A nanobody against a bacterial helix-turn-helix domain

The target is a bacterial HTH cro/C1-type domain-containing protein, or possibly one domain of it.

Target sequence: MYFRRISDLRVDHDLTQRKVADYLNMNLEVYRRYEKGLREIPVWALVKLAELYHTSTDYLLGRTDNPSPPRA

Starting nanobody: QVQLVESGGGSVQAGGSLRLSCAASGSSFPPRQMGWYRQAPGKQRELVAAIYSSGTTRYADFVKGRFTISRDNAKNTVYLQMNSLKPEDTAVYYCKAKGYEDEDGDYIYHYWGQGTQVTVSS

Predicted starting complex, target first:
Amino acid sequence: MYFRRISDLRVDHDLTQRKVADYLNMNLEVYRRYEKGLREIPVWALVKLAELYHTSTDYLLGRTDNPSPPRA
Amino acid sequence: QVQLVESGGGSVQAGGSLRLSCAASGSSFPPRQMGWYRQAPGKQRELVAAIYSSGTTRYADFVKGRFTISRDNAKNTVYLQMNSLKPEDTAVYYCKAKGYEDEDGDYIYHYWGQGTQVTVSS
């Protein structure tokens, strides 16, 4: 399943795929498969991406158009 | 080498309309995002509108429905339709293309146009 906001937010923040893979402590090629939707991203990685981009997992998954992070 | 050429700028009275165009050349694949930024004298460059390759659009709050961004993927061209123009919209408008990436994921590139002047008189 493809979640376009994962790629869109990376581009918005001017980050290379390698830099995001490094942030996740993940092999670059594994990350690229997640980003392309060829492999479903694990929840722990999605949470870290939400933290990296100061947003919510719901926003990344397209469940909301509100980019703001959740309240505690 | 990607080059961006803006056109459609000019002078208009308040309440008028202009349509900006930006054509990208020099790459065999489209960028992931194209957009318009503006810079008034003494101010920092600010986002006006962006459109992703998916067709998703994003607008700055000050646009308030007055501007519409669109994209022609076949021509690698982005447009900004600006309606109900106000004197505070006076600025140089820059096209930006971003998200050009190498296949190895080591580099991400972006390019700016040279800008087109928009002047809105009261």
């Amino acid at each position: 399943m493809y979640f376009r906001r994962i790629s869109d937010l990376r581009v918005d923040h001017d980050l290379t795929q390698r830099k995001v893979a490094d942030y996740l402590n993940m092999n670059l090629e594994v990350y690229r498969r997640y980003e392309k939707g060829l492999r479903e991203i694990p929840v722990w990685a999605l949470v870290k991406l939400a933290e990296l981009y100061h947003t919510s997992t719901d926003y990344l998954l397209g469940r909301t158009d509100n980019p703001s992070p959740p309240r505690a | 080498q990607v080059q961006l050429v803006e056109s459609g700028g000019g002078s208009v009275q308040a309440g008028g309309s202009l349509r900006l165009s930006c054509a990208a050349s020099g790459s065999s694949f489209p960028p992931r995002q194209m957009g318009w930024y503006r810079q008034a004298p003494g101010k920092q460059r600010e986002l006006v509108a962006a459109i992703y390759s998916s067709g998703t659009t994003r607008y700055a709050d000050f646009v308030k429905g007055r501007f519409t961004i669109s994209r022609d993927n076949a021509k690698n061209t982005v447009y900004l339709q600006m309606n109900s123009l106000k004197p505070e919209d006076t600025a140089v408008y820059y096209c930006k293309a971003k998200g050009y990436e190498d296949e190895d994921g080591d580099y991400i590139y972006h390019y700016w146009g040279q800008g087109t002047q928009v002047t809105v008189s009261s």

Residues are numbered sequentially along each chain, without an antibody numbering scheme. Every structure and binding effect here is computed rather than measured, and may be mistaken.

The nanobody sits against a helical stretch of the target and the loop that follows. In CDR1, Arg32 lies against target Val11, and Gln33 hydrogen-bonds to target Asp12. CDR2 also holds Asp12, through Tyr52 and Arg58, while its Thr56 reaches target Arg4. In CDR3, Lys98, Glu101 and Asp106 form salt bridges with target Asp14, Arg10 and Arg18, respectively. Each variant is built on the incumbent, the best design so far, and compared with it.

1. Put simply, E101Y is predicted to leave binding about where it was. It removes a CDR3 charge paired with target Arg10, which suggests that this salt bridge is dispensable. The variant cannot be placed reliably, so the tyrosine's role is unknown, and the starting design stays.

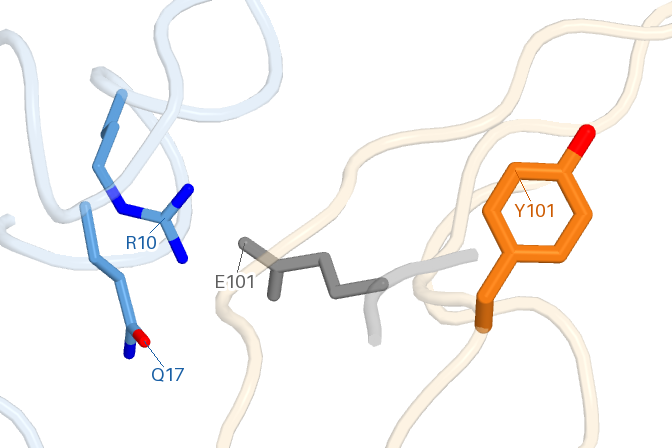
E101Y laid onto the earlier pose near target Arg10 and Gln17, with the old side chain gray, the new one orange and target residues blue. Here and below, any dashes link polar atoms that lie close in one sampled model; the text counts only contacts that most of the models share.

2. The R58Y/E101Q change hurts predicted binding and is dropped. The salt bridges to target Asp12 and Arg10 both lose their binder charge, and no dependable pose emerges. Since Glu101 seemed expendable, suspicion falls on losing Arg58, though that substitution is not tested alone.

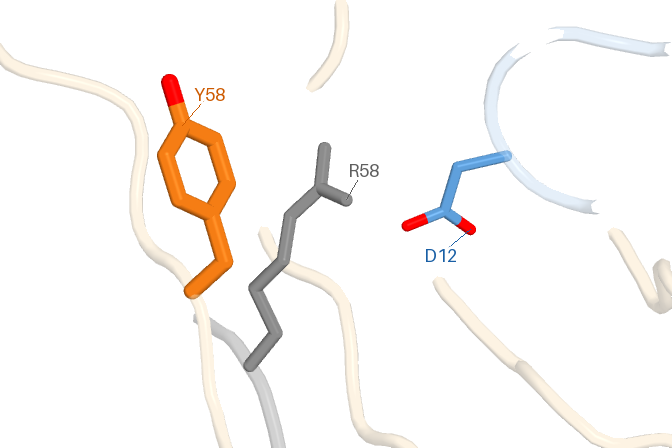
R58Y beside target Asp12.

3. After E101Q/G105T, the nanobody is expected to bind much as before, so neither substitution is kept. Gly105 in CDR3 had a backbone-to-backbone hydrogen bond with target Arg18, whose fate is unclear because the new pose is uncertain. Losing the charge at 101 again appears tolerable.

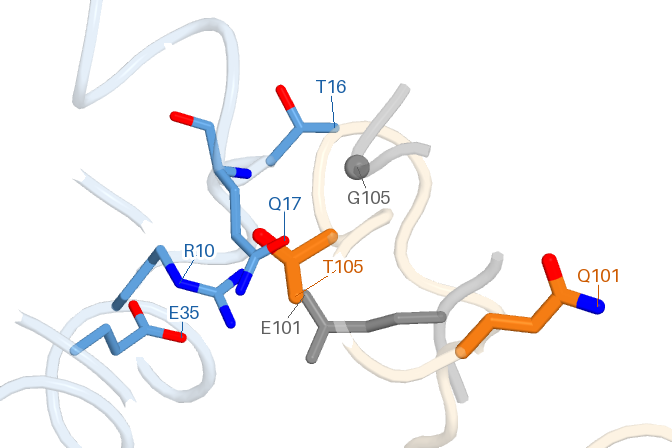
E101Q/G105T laid onto the earlier pose near target Arg10, Thr16, Gln17 and Glu35.

4. The G105Y variant is modelled to associate about as readily as the incumbent, which stays. The tyrosine rests against target Gln17 in place of the backbone bond to Arg18. Binder Ser54 and Thr56 gain hydrogen bonds to target Asp8, and His110 to Asp14, but contacts with target Arg10, Val11 and Asp12 are lost. The gains and losses may simply cancel.

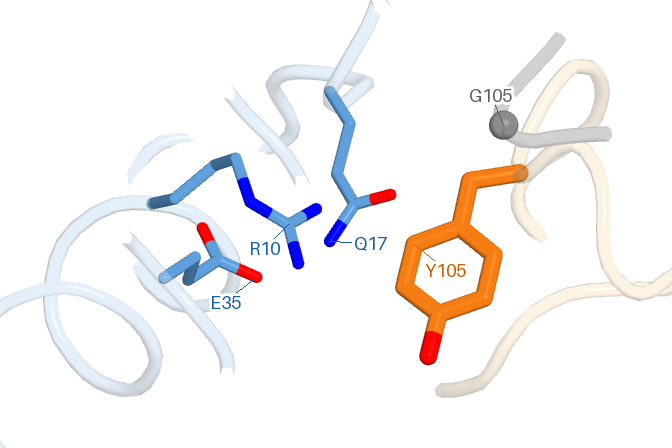
G105Y with target Arg10, Gln17 and Glu35.

5. With Q33Y/G105E, predicted recognition of the target improves, giving a new incumbent. Tyr33 gives up the glutamine's hydrogen bond and only grazes target Val11 and Asp12. Glu105 takes over the salt bridge to target Arg10 from Glu101, despite the like charge of target Glu35 nearby. Binder Ser54 and His110 also bond to target Asp8 and Asp14. An acid at 105 plausibly suits this arginine-rich area, but either substitution could be responsible.

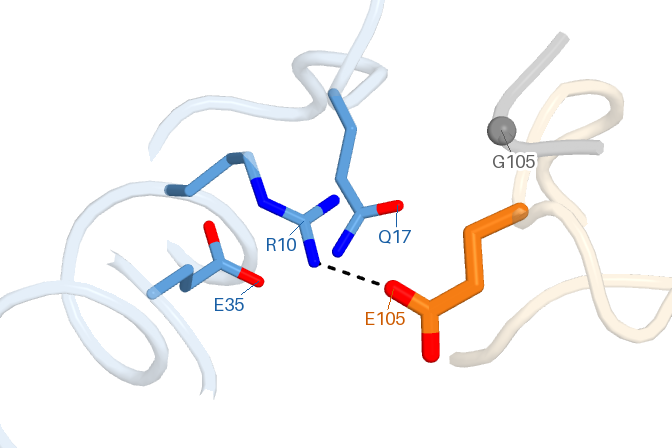
G105E with target Arg10, Gln17 and Glu35.

6. In short, K98R/Y100M makes the modelled grip far weaker and is discarded. In CDR3, Lys98 had lain against target Val11, bonded to its backbone and paired with Asp14, while Tyr100 hydrogen-bonded to target Arg10 and the Leu15 backbone. No reliable pose remains. Arginine keeps the charge but may fit poorly, and methionine lacks tyrosine's hydroxyl.

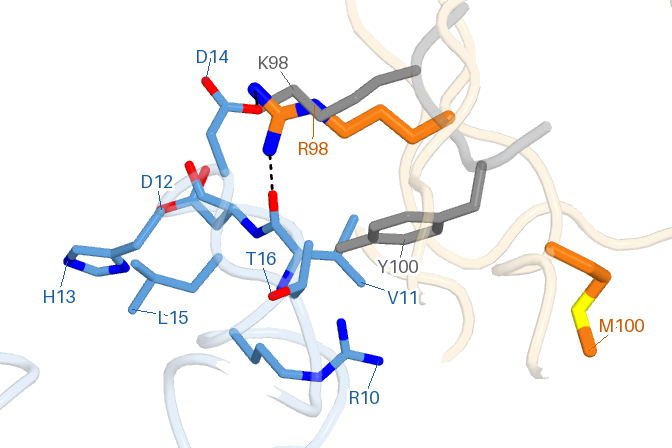
K98R/Y100M along the target stretch from Arg10 to Thr16.

7. The T56S change helps predicted binding and joins the incumbent. Both threonine and serine at this CDR2 position hydrogen-bond to target Asp8, so the contacts do not explain the gain. Shedding a methyl group may let the hydroxyl settle more comfortably.

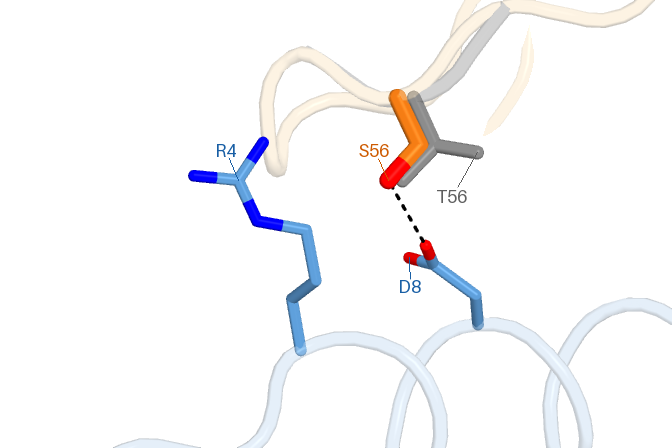
T56S near target Arg4 and Asp8.

8. After Y52T/Y100D, the nanobody is expected to bind far more loosely, and the incumbent stands. Tyr52 had covered target Asp8 and Asp12 and hydrogen-bonded to the latter, while Tyr100 linked target Arg10 and Leu15. The variant has no trustworthy pose, perhaps because these short side chains cannot span the gaps left by the rings.

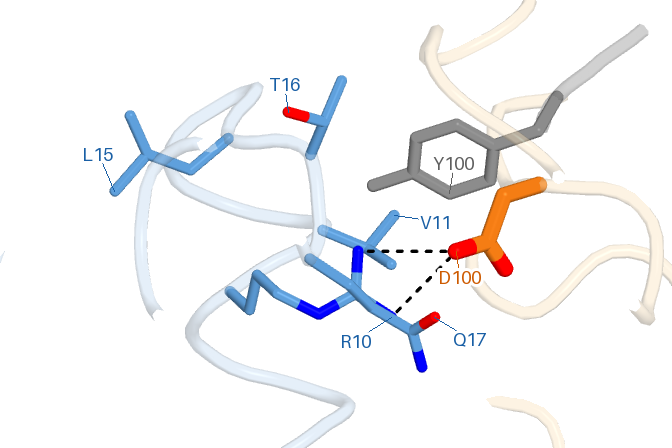
Y100D with target Arg10, Val11, Leu15, Thr16 and Gln17.

9. The K98I variant is predicted to associate far less readily than the incumbent and is set aside. Isoleucine can neither pair with target Asp14 nor offer a side-chain hydrogen bond to the backbone of Val11 and Asp12, and the pose becomes uncertain. This lone substitution points to Lys98 as an anchor.

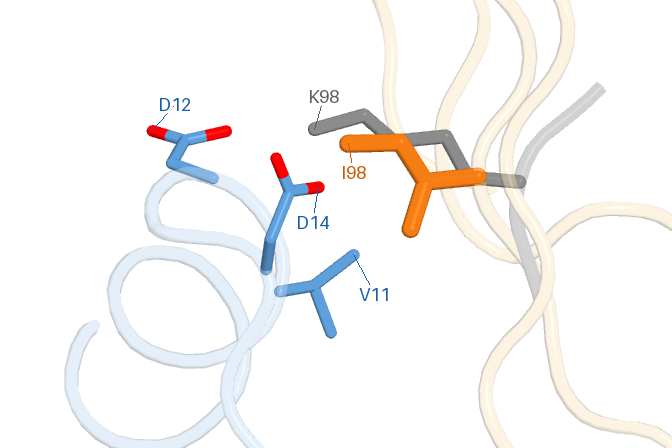
K98I beside target Val11, Asp12 and Asp14.

10. With Y52I/Y100K, computed recognition deteriorates sharply, and neither substitution survives. Isoleucine cannot reproduce Tyr52's hydrogen bond to target Asp12, and lysine would bring a positive charge close to target Arg10, the former partner of Tyr100. Either could hurt, but there is no reliable pose to check.

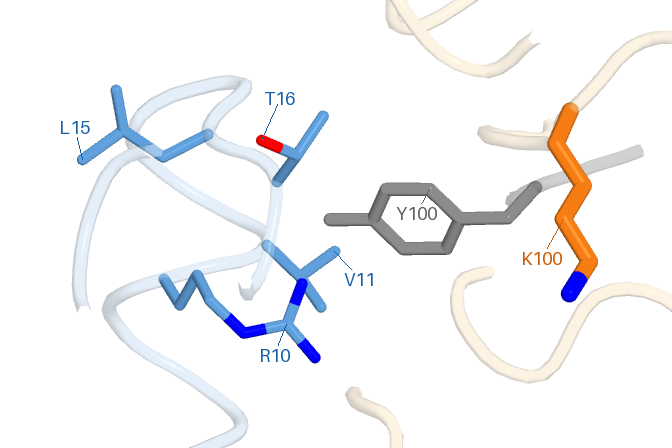
Y100K laid onto the earlier pose near target Arg10, Val11, Leu15 and Thr16.

11. Put simply, Y33N makes predicted binding far weaker, so the tyrosine stays. Its light touch on target Val11 and Asp12 hardly explains such a loss, and the variant cannot be placed with confidence. Asparagine, shorter than both tyrosine and the original glutamine, may leave a gap or support the neighbouring loops poorly.

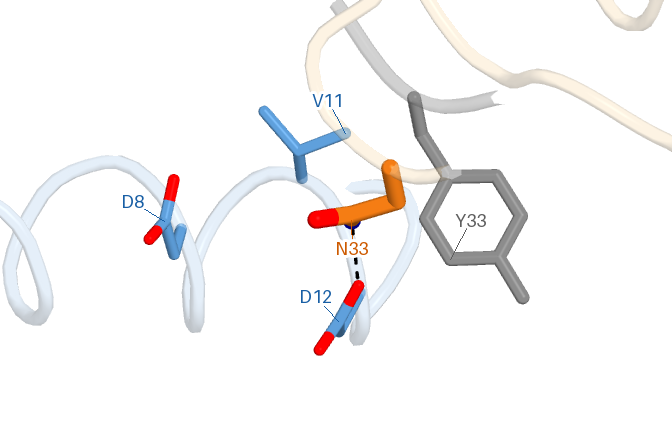
Y33N near target Asp8, Val11 and Asp12.

12. The Y52I/Y100D change badly hurts modelled binding and is rejected. The rings that met target Asp8 and Asp12 on one side, and Arg10 and Leu15 on the other, are gone again, with no convincing pose left. An acid at 100 could in principle pair with Arg10, yet it does not rescue this combination.

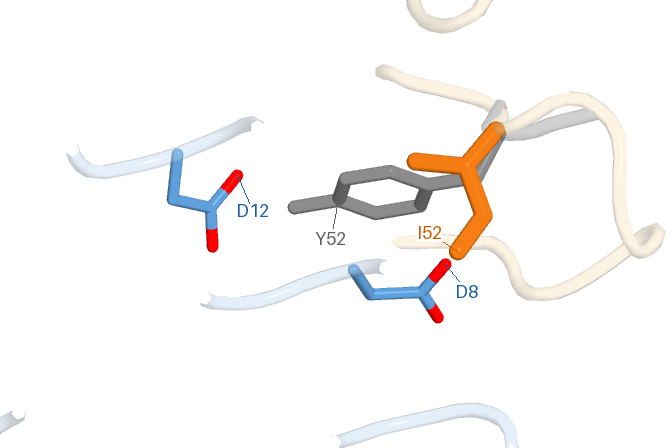
Y52I laid onto the earlier pose beside target Asp8 and Asp12.

13. After S56N, the nanobody is expected to bind about as before, and serine is retained. Asparagine preserves the hydrogen bond to target Asp8, suggesting that more than one small, neutral donor can do this job.

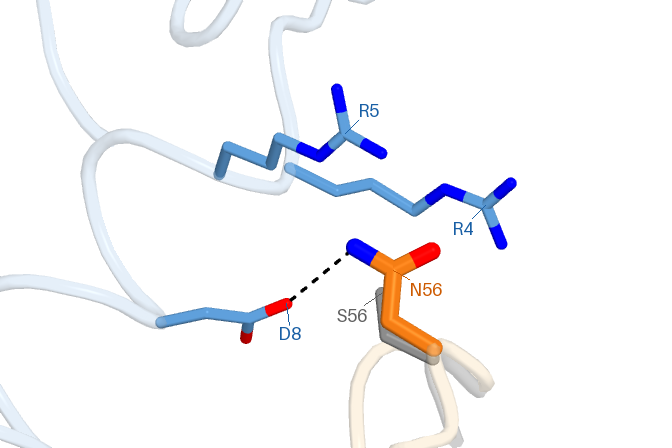
S56N with target Arg4, Arg5 and Asp8.

14. The S56D/Y100M variant is predicted to associate less readily than the incumbent, which remains. Asp56 gains a salt bridge to target Arg4 but now faces the like charge of its former partner, Asp8. Met100 makes no lasting contact, and CDR3 gains contacts with target Thr16 and Arg18 while losing others with Asp12 and Arg32. The loss is milder than with K98R/Y100M, hinting that K98R did harm of its own.

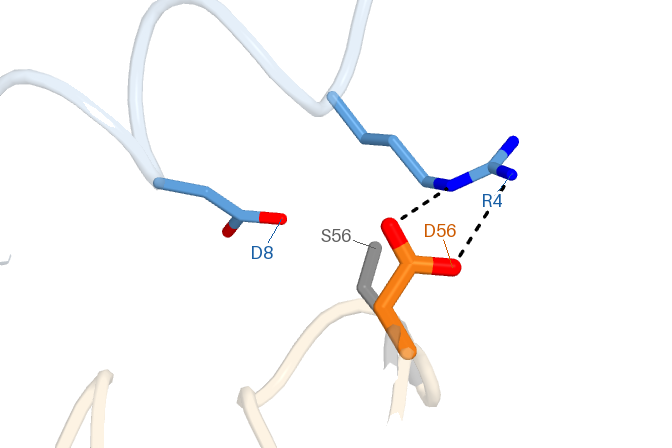
S56D near target Arg4 and Asp8.

15. With E105D/Y107E, computed recognition improves, and both substitutions are carried forward. The pose shifts: residue 105 leaves target Arg10 and Glu35 to pair with target Arg32, lie against Arg18 and bond through its backbone to Thr16. Glu107 just brushes target Thr16, where the tyrosine had no consistent contact. Binder Tyr33 settles onto target Val11, though Tyr100 loses its bond to Arg10. Escaping Glu35's repulsion may help, but the two substitutions cannot be separated.

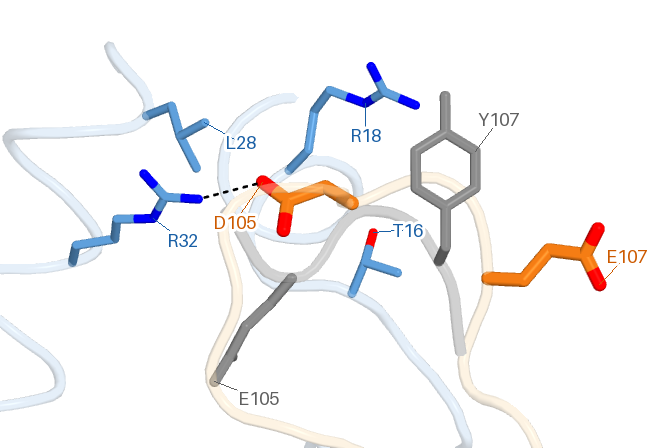
E105D/Y107E near target Thr16, Arg18, Leu28 and Arg32, with the old binder laid onto the new pose.

16. In short, G55H/I108T greatly weakens the predicted grip and is not kept. Gly55 in CDR2 had skimmed target Arg4, and Ile108 in CDR3 had nestled against the target loop at Asp14, Leu15 and Thr16. Histidine may crowd the former site, and threonine offers the latter less nonpolar surface. With the pose unresolved, both remain suspects.

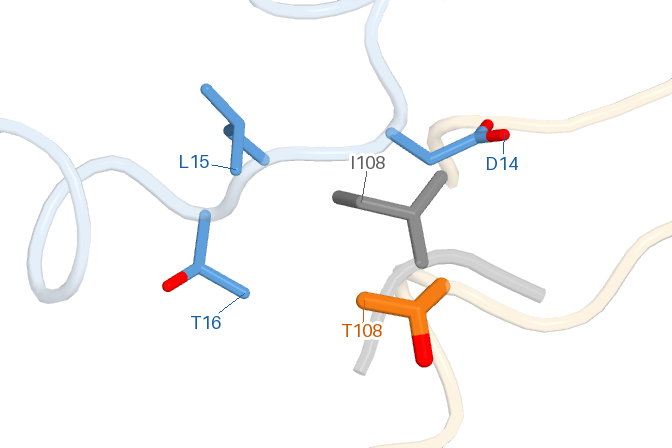
I108T beside target Asp14, Leu15 and Thr16.

17. The R32V/D105E change helps predicted binding and produces a new incumbent. Valine keeps the CDR1 contact with target Val11 while removing a positive charge near target Arg10. Glu105 retains the salt bridge to target Arg32 but drops the aspartate's other contacts. Binder Tyr100 regains target Arg10 and meets Thr16, and Asp104 bonds through its backbone to target Arg18. Relief of repulsion is a plausible cause, though the longer acid may also contribute.

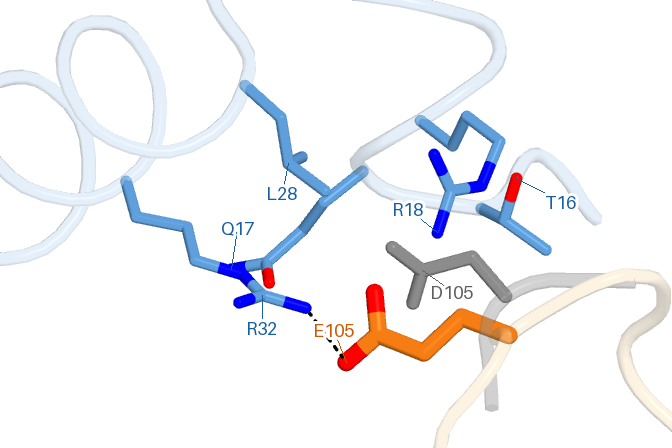
D105E with target Thr16, Gln17, Arg18, Leu28 and Arg32.

18. After F29S, the nanobody is expected to bind much as before, so phenylalanine stays. Neither side chain at this CDR1 position touches the target consistently. A salt bridge appears between binder Glu107 and target Lys19, without evident benefit.

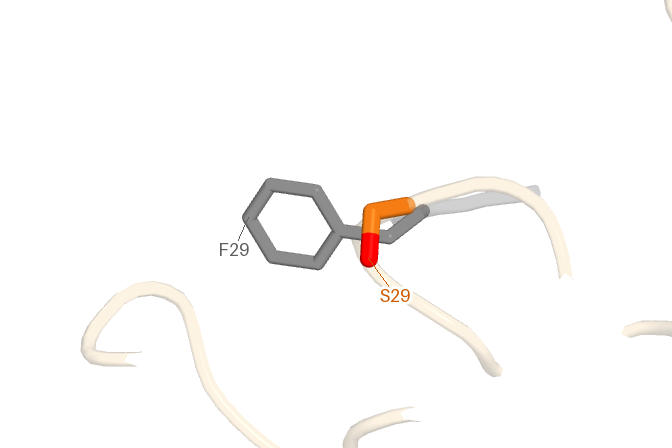
F29S, with no target residue close enough to be drawn.

The best design overall is variant 17, which carries R32V/Q33Y/T56S/G105E/Y107E. It has a confidently modelled interface and is predicted to bind far better than the start.

Final nanobody: QVQLVESGGGSVQAGGSLRLSCAASGSSFPPVYMGWYRQAPGKQRELVAAIYSSGSTRYADFVKGRFTISRDNAKNTVYLQMNSLKPEDTAVYYCKAKGYEDEDEDEIYHYWGQGTQVTVSS

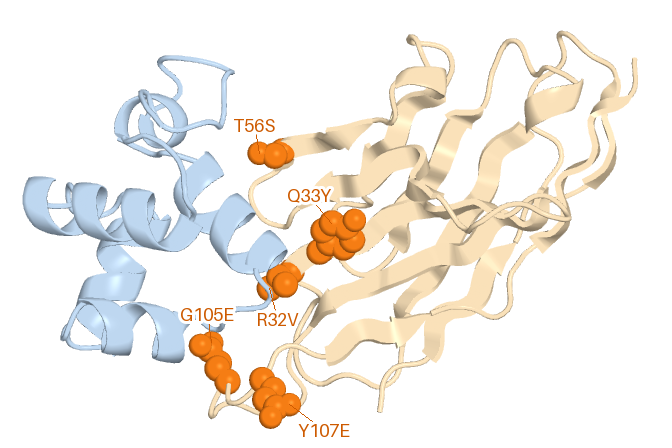
The final complex, with the target pale blue, the binder pale orange and side chains that differ from the start as orange spheres.

For this target, the predictions favor covering Val11 with uncharged side chains and answering the charges around it. Binder Val32 and Tyr33 supply the cover. Tyr52 and Arg58 hold target Asp12, while small neutral donors at 54 and 56 meet target Asp8. Lys98, the best-supported anchor, joins His110 at target Asp14, and nonpolar Ile108 lies along the same loop. Tyr100 engages target Arg10, and an acid at 105 pairs with target Arg32.

The predictions argue against replacing Lys98 or shrinking Tyr33 to asparagine. On evidence from paired substitutions only, they also favor keeping Tyr52, Gly55, Arg58, Tyr100 and Ile108, and avoiding positive charge beside target Arg10 or an acid beside target Asp8. Binder positions 29 and 101 appear more forgiving.